User: The target is the transcription regulator PadR N-terminal domain-containing protein from Bacteroidetes bacterium CG12_big_fil_rev_8_21_14_0_65_60_17.

Target: MSTKSLTGASITAVILSILQNGDSYGYDIISQVRERSGSQIEWKAGSLYPVMHRMQTNGWIEDYWLEPEGERRRRYYRITEKGRTALAQERQKWMMFHNILVGLWGDTGPVPEAS

Starting nanobody, numbered sequentially: QVQLVESGGGPVEAGGSLRLSCAASGRTSDIIAMAWFRQAPGKEREFLSVLYLGRNKTSIADSVKGRFTMSRDPAKITVYLQMNGLKPEDTAVYYCAAITPGRISRVTRPESYADWGQGTQVTVSS

Co-folded model of the target and the binder:
Amino acid sequence: MSTKSLTGASITAVILSILQNGDSYGYDIISQVRERSGSQIEWKAGSLYPVMHRMQTNGWIEDYWLEPEGERRRRYYRITEKGRTALAQERQKWMMFHNILVGLWGDTGPVPEAS
Amino acid sequence: QVQLVESGGGPVEAGGSLRLSCAASGRTSDIIAMAWFRQAPGKEREFLSVLYLGRNKTSIADSVKGRFTMSRDPAKITVYLQMNGLKPEDTAVYYCAAITPGRISRVTRPESYADWGQGTQVTVSS
């Protein structure tokens, strides 16, 4: 499995998690990731939209055009039921990898403070 | 296909209040937004308020801001229009409407709404 494949799965899970909390559009998704990462992750539209297109092709998300009252017209995305299922599977994979890595790092990293 | 049923209309004295309900059924998972419009005799349908289900956000037209509020029942796809300080000018048929995917949608335009209720009459006496 290539590093790109793992990175792609991570990007997908982040996008689905954002949309599970509410419908959103491309630039808002980029802004949310920037904010949540403390500005350490800055996605570009050219990198985001190919991922969004693949997720649409898989049936995980769908789009619609909307001009909300007092706001500009934008292409919004929403998670589908198939997308919610895919997100649940991706979360399970991430939690497994997280648990493995945290266990290994605990053996070689600084001693954590009592939680 | 989405079916919408309004209720709660009727006669009311000027200064009074009414609460309209709109229950949605059918393919409700497709609904992007639900809105209230009204139509007085001889006039075009007037946008009053909209609730964006996927964003959990509400907007209300300036003409009724401060008197009307829109809300939803979290347990069902049911929206409400609370109307306070009613005036004879508020006499109209009140419509619930829904936007579903596949249409170009400006929420203040009736043409953006694929599904409409039959309407409920509100009559405000002086």

Expert: All structures and binding changes here are computational predictions, not experimental observations.

User: The first nanobody mutant changes isoleucine 99 to glycine and isoleucine 104 to serine. Ile99 grazes target Leu66, and Ile104 rests against target Arg73. What happens?

Expert: Computed binding goes down sharply, and no reliable complex emerges. Lost hydrophobic bulk or a floppier CDR3 loop may be responsible.

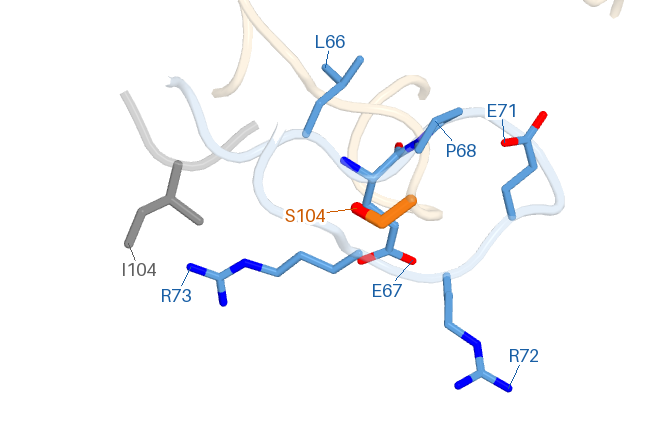
Isoleucine 104 to serine is overlaid on the earlier pose near target Arg73, with the old side chain gray, the new orange and target residues blue. Only one of the repeated predictions is pictured each time, with dashes for its possible hydrogen bonds; the text goes by what most predictions agree on, which may be fewer bonds.

User: What about serine 59 to leucine and serine 105 to leucine? Ser59 touches target Glu69, and Ser105 shares a backbone hydrogen bond with target Glu67.

Expert: This mutant scores far below the incumbent, still the starting design, and cannot be placed confidently. Either leucine could crowd a site that accommodates serine.

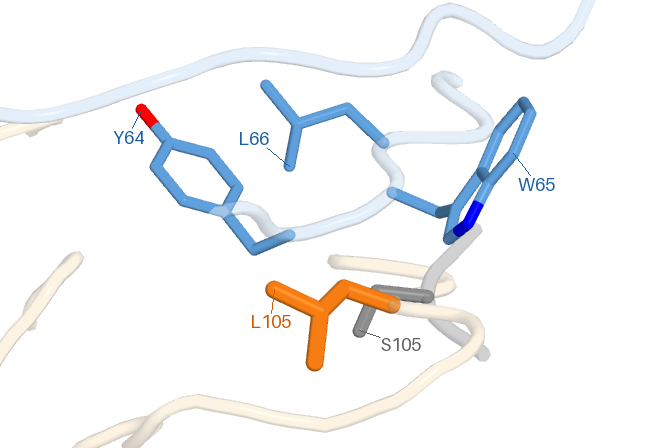
Serine 105 to leucine appears beside target Tyr64, Trp65 and Leu66.

User: And arginine 55 to valine with serine 59 to asparagine? Arg55 forms a salt bridge with target Glu71 and lies against target Tyr76, while Ser59 meets target Glu69.

Expert: The pair is predicted to be very harmful. Its pose is uncertain, but valine may be too short to reach target Tyr76, or asparagine may fit poorly.

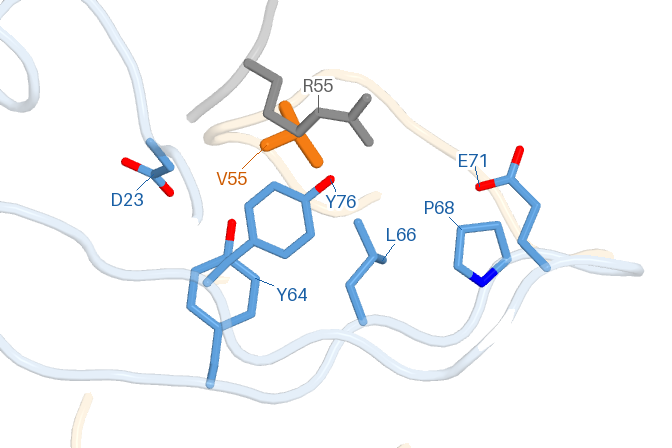
Arginine 55 to valine is shown with target Asp23, Glu71 and Tyr76.

User: Next come proline 101 to aspartate and serine 105 to tyrosine. Pro101 brushes target Arg78, and Ser105 bonds to the backbone of target Glu67.

Expert: By the model, this mutant is much less likely to bind. Binder Asp101 has no stable contact, and although Tyr105 keeps its backbone bond to target Glu67, binder Val107 loses its own. The bulky ring or the loss of proline's rigidity may distort the loop.

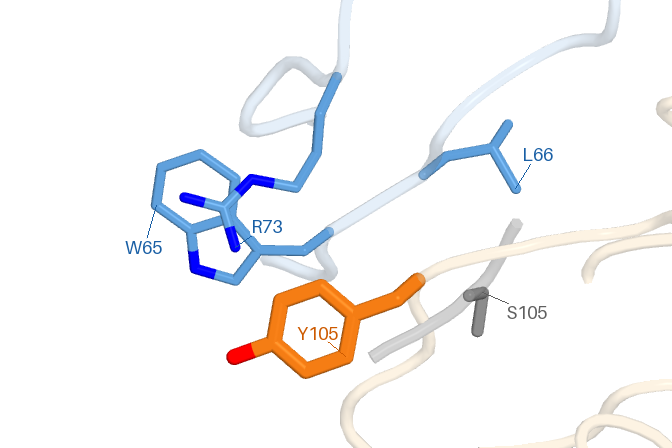
Serine 105 to tyrosine appears with target Trp65, Leu66 and Arg73.

User: How about tyrosine 52 to lysine and arginine 106 to lysine? Tyr52 covers target Leu66 and Pro68 and hydrogen-bonds to the backbone of target Glu69. Arg106 lies along target Glu67, forming a salt bridge.

Expert: Computed binding drops steeply, leaving no dependable pose. Placing lysine's charge against a hydrophobic patch is a plausible cause, though the two mutations aren't separated here.

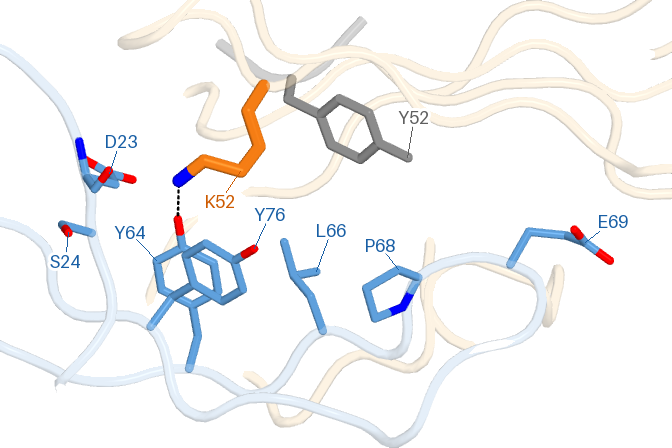
Tyrosine 52 to lysine is shown near target Leu66, Pro68 and Glu69.

User: What of arginine 55 to leucine and lysine 57 to arginine? Both old residues form salt bridges with target Glu71, and Arg55 also touches target Tyr76.

Expert: This mutant scores above the incumbent and replaces it. Binder Leu55 nestles against target Asp23 and Tyr76, while Arg57 maintains the bridge. One positive charge may suffice for that glutamate, freeing position 55 for packing.

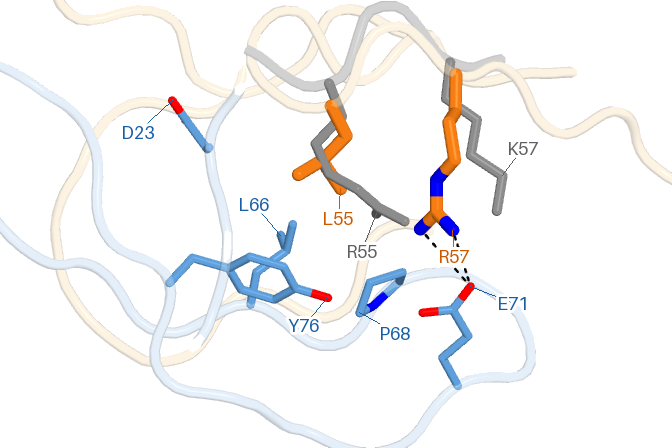
Arginine 55 to leucine and lysine 57 to arginine appear with target Asp23, Glu71 and Tyr76.

User: Now take isoleucine 32 to valine, tyrosine 52 to isoleucine and threonine 108 to arginine. Ile32 contacts target Tyr64 and Leu66, Tyr52 spans target Leu66, Pro68 and Glu69, and Thr108 meets that same glutamate.

Expert: Together they are predicted to be very harmful. Target Glu69 gains a salt bridge from binder Arg108 and a hydrogen bond from binder Ser59, but loses its bond from position 52. Binder Val32 no longer reaches target Leu66, and binder Ile104 and Val107 also lose contacts. The new polar links apparently cannot offset poorer packing.

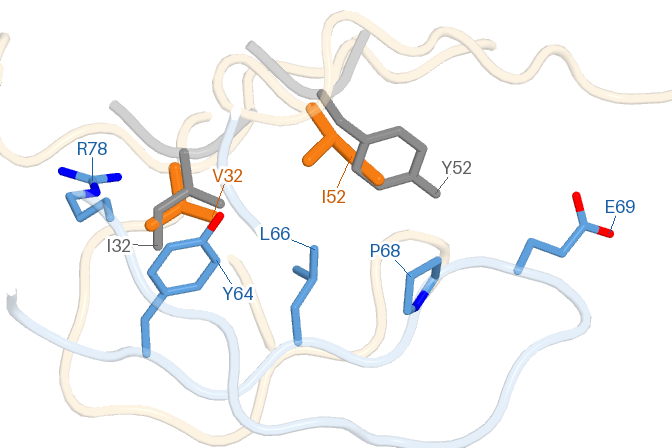
Tyrosine 52 to isoleucine and isoleucine 32 to valine appear with target Tyr64, Leu66 and Pro68.

User: What about serine 29 to proline, arginine 103 to lysine and arginine 106 to leucine? Ser29's backbone bonds to target Arg78, Arg103 skims target Trp65, and Arg106 pairs with target Glu67.

Expert: Computed binding goes down. Binder Pro29 and Lys103 preserve the old contacts, and binder Asp30 gains a backbone bond to target Arg78. Leu106 still touches target Glu67, without a salt bridge. A purely hydrophobic group may suit that acidic neighbor poorly, but its effect isn't isolated.

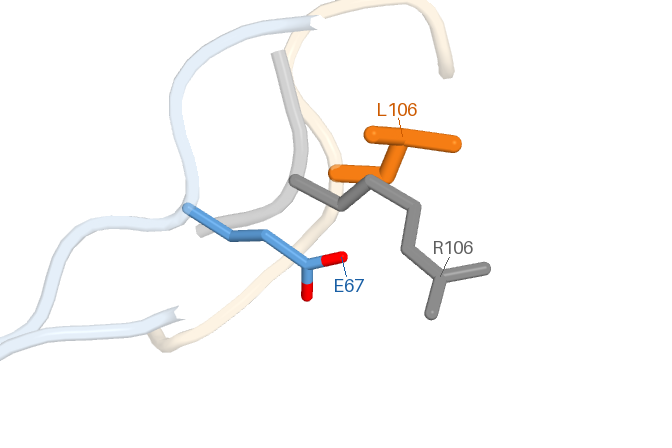
Arginine 106 to leucine is shown beside target Glu67.

User: And isoleucine 31 to leucine with tyrosine 52 to methionine? Ile31's backbone bonds to target Arg78. Tyr52 covers target Leu66 and Pro68 and bonds to target Glu69.

Expert: This mutant is more likely to bind, by the model, and becomes the incumbent. Binder Leu31 retains the backbone bond, while Met52 covers the same hydrophobic patch without tyrosine's hydrogen bond. Flexible, unbranched methionine may fit it especially well, although Leu31 could contribute.

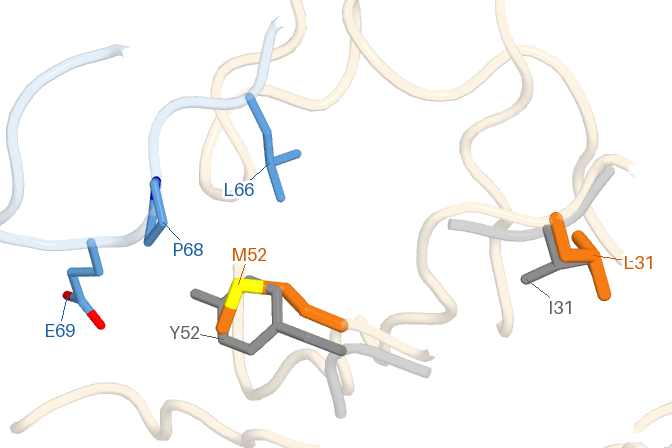
Tyrosine 52 to methionine and isoleucine 31 to leucine appear with target Leu66, Pro68 and Glu69.

User: Next are isoleucine 99 to leucine, isoleucine 104 to lysine and arginine 106 to lysine. The isoleucines only graze target Leu66 and Arg73, respectively, and Arg106 bridges to target Glu67.

Expert: Computed binding goes up, so all three carry forward. Binder Leu99 remains marginal, Lys104 has no lasting contact, and Lys106 touches target Glu67 without the bridge. Binder Ser105 gains contact with target Trp65, and binder Asp30 gains a backbone bond to target Arg78 while nearing the like-charged Glu62. These contacts don't clearly explain the gain, but tolerance of Lys106 points toward Lys52 as the earlier problem.

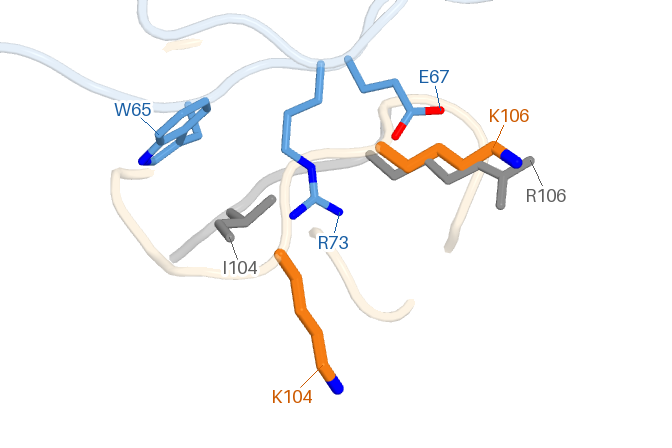
Arginine 106 to lysine and isoleucine 104 to lysine appear with target Trp65, Glu67 and Arg73.

User: How do leucine 55 to tryptophan and leucine 99 to valine fare? Leu55 rests against target Asp23 and Tyr76, and Leu99 brushes target Leu66.

Expert: The mutant scores far below the incumbent, with no trustworthy pose. Tryptophan may be too large for the site, though valine could also unsettle CDR3.

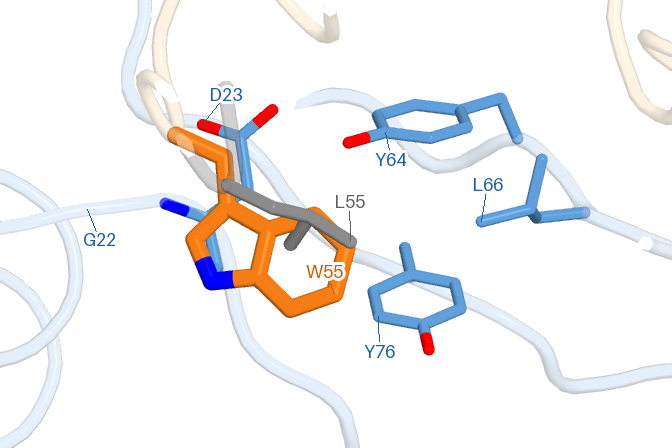
Leucine 55 to tryptophan is shown near target Gly22, Asp23 and Tyr76.

User: What about leucine 31 to isoleucine and serine 105 to arginine? Leu31's backbone bonds to target Arg78. Ser105 touches target Trp65 and Leu66 and hydrogen-bonds to target Glu67 and Arg73.

Expert: The pair is predicted to be harmful. Binder Ile31 keeps its bond, but Arg105 merely skims target Glu67, and binder Asp30 loses both its backbone bond to target Arg78 and its proximity to Glu62. Arginine probably fits serine's snug site poorly, particularly beside the positive target Arg73.

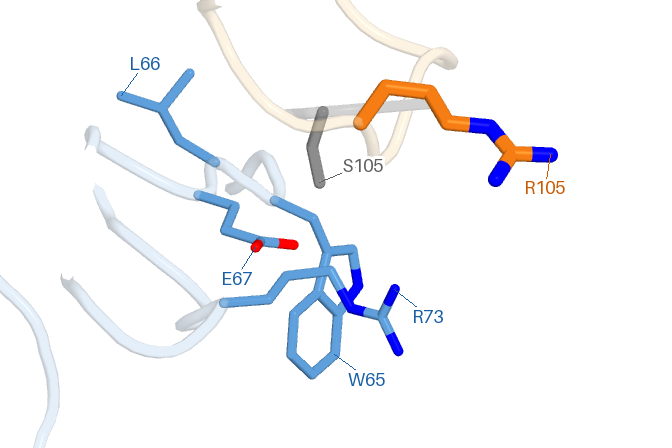
Serine 105 to arginine appears with target Trp65, Leu66, Glu67 and Arg73.

User: And serine 29 to threonine with aspartate 30 to alanine? Both backbones bond to target Arg78, and Asp30 also forms a salt bridge with it while sitting near target Glu62.

Expert: Computed binding is essentially unchanged, so the incumbent stays. Binder Thr29 keeps the backbone bond, whereas Ala30 hardly reaches target Arg78. Losing an attraction and a repulsion together may roughly cancel out.

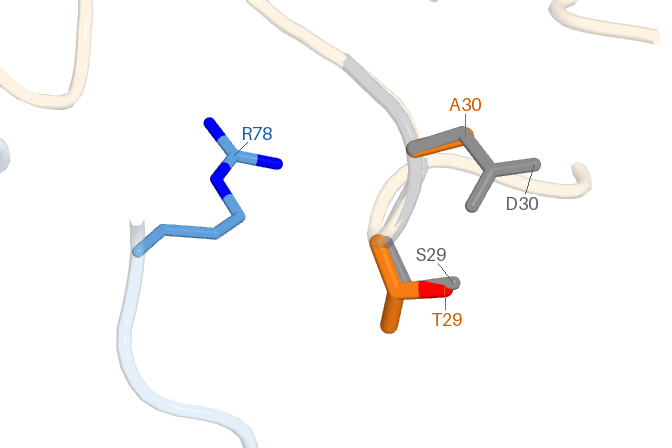
Aspartate 30 to alanine and serine 29 to threonine are shown beside target Arg78.

User: What of leucine 31 to valine and glycine 54 to aspartate? Their backbones bond to target Arg78 and Asp23, respectively.

Expert: The model finds this mutant far less likely to bind and cannot settle on a pose. The new aspartate may repel target Asp23 or disrupt a backbone shape that needs glycine, though valine's share is unknown.

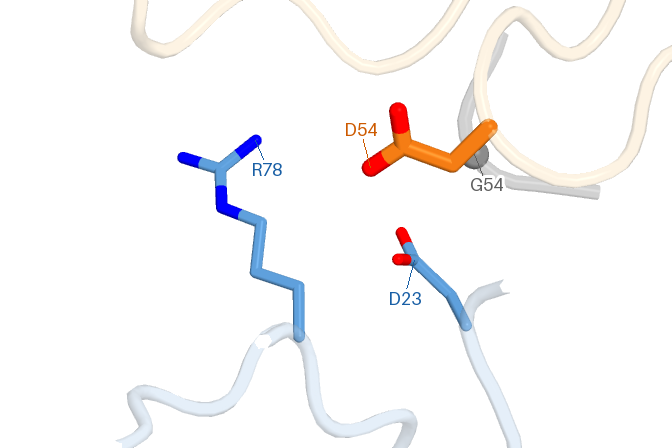
Glycine 54 to aspartate is overlaid on the earlier pose with target Asp23 and Arg78.

User: Consider glycine 54 to aspartate, arginine 103 to leucine and serine 105 to arginine. Gly54 bonds to target Asp23, Arg103 grazes target Arg73, and Ser105 engages target Trp65, Leu66, Glu67 and Arg73.

Expert: Computed binding falls sharply, and the pose is unresolved. Binder Asp54 and Arg105 both occur in other unfavorable mutants, making them likelier causes than Leu103, but neither is tested alone.

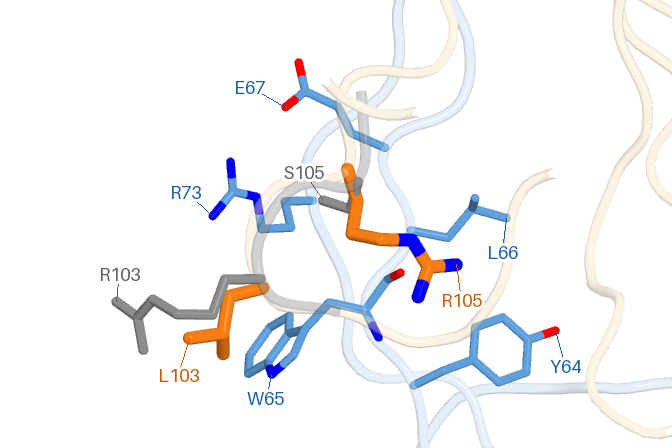
Serine 105 to arginine and arginine 103 to leucine are overlaid on the earlier pose near target Trp65, Glu67 and Arg73.

User: Which design is best overall?

Expert: The incumbent, carrying Leu31, Met52, Leu55, Arg57, Leu99, Lys104 and Lys106, scores far above the start and has a confidently predicted interface.

Its sequence is: QVQLVESGGGPVEAGGSLRLSCAASGRTSDLIAMAWFRQAPGKEREFLSVLMLGLNRTSIADSVKGRFTMSRDPAKITVYLQMNGLKPEDTAVYYCAALTPGRKSKVTRPESYADWGQGTQVTVSS

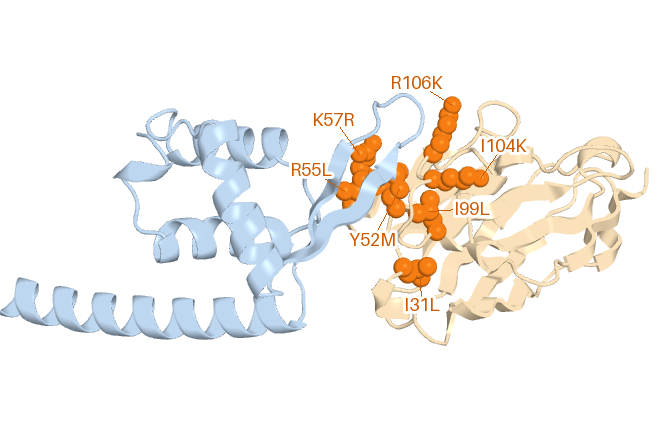
The final complex shows the target in pale blue, the binder in pale orange and the changed side chains as orange spheres.

User: What does this target want from a binder?

Expert: The predictions favor hydrophobic cover over target Tyr64, Leu66 and Pro68, supplied by binder Ile32, Met52 and Val107. They also favor a medium-sized hydrophobic residue, binder Leu55, against target Tyr76, with a positive charge at binder position 57 for target Glu71.

Backbone hydrogen bonds secure the rest: binder residues 29 to 31 hold target Arg78, binder Gly54 holds target Asp23, and binder Ser105 and Val107 hold target Glu67. Small residues appear preferable at binder positions 54 and 105, and a long, positive one at 106.

The predictions discourage charge at binder position 52, aspartate at 54, very short or very bulky residues at 55, and large ones at 105. Extra salt bridges seem a poor trade for lost packing. Because every mutant combines mutations, these preferences for individual positions remain inferences.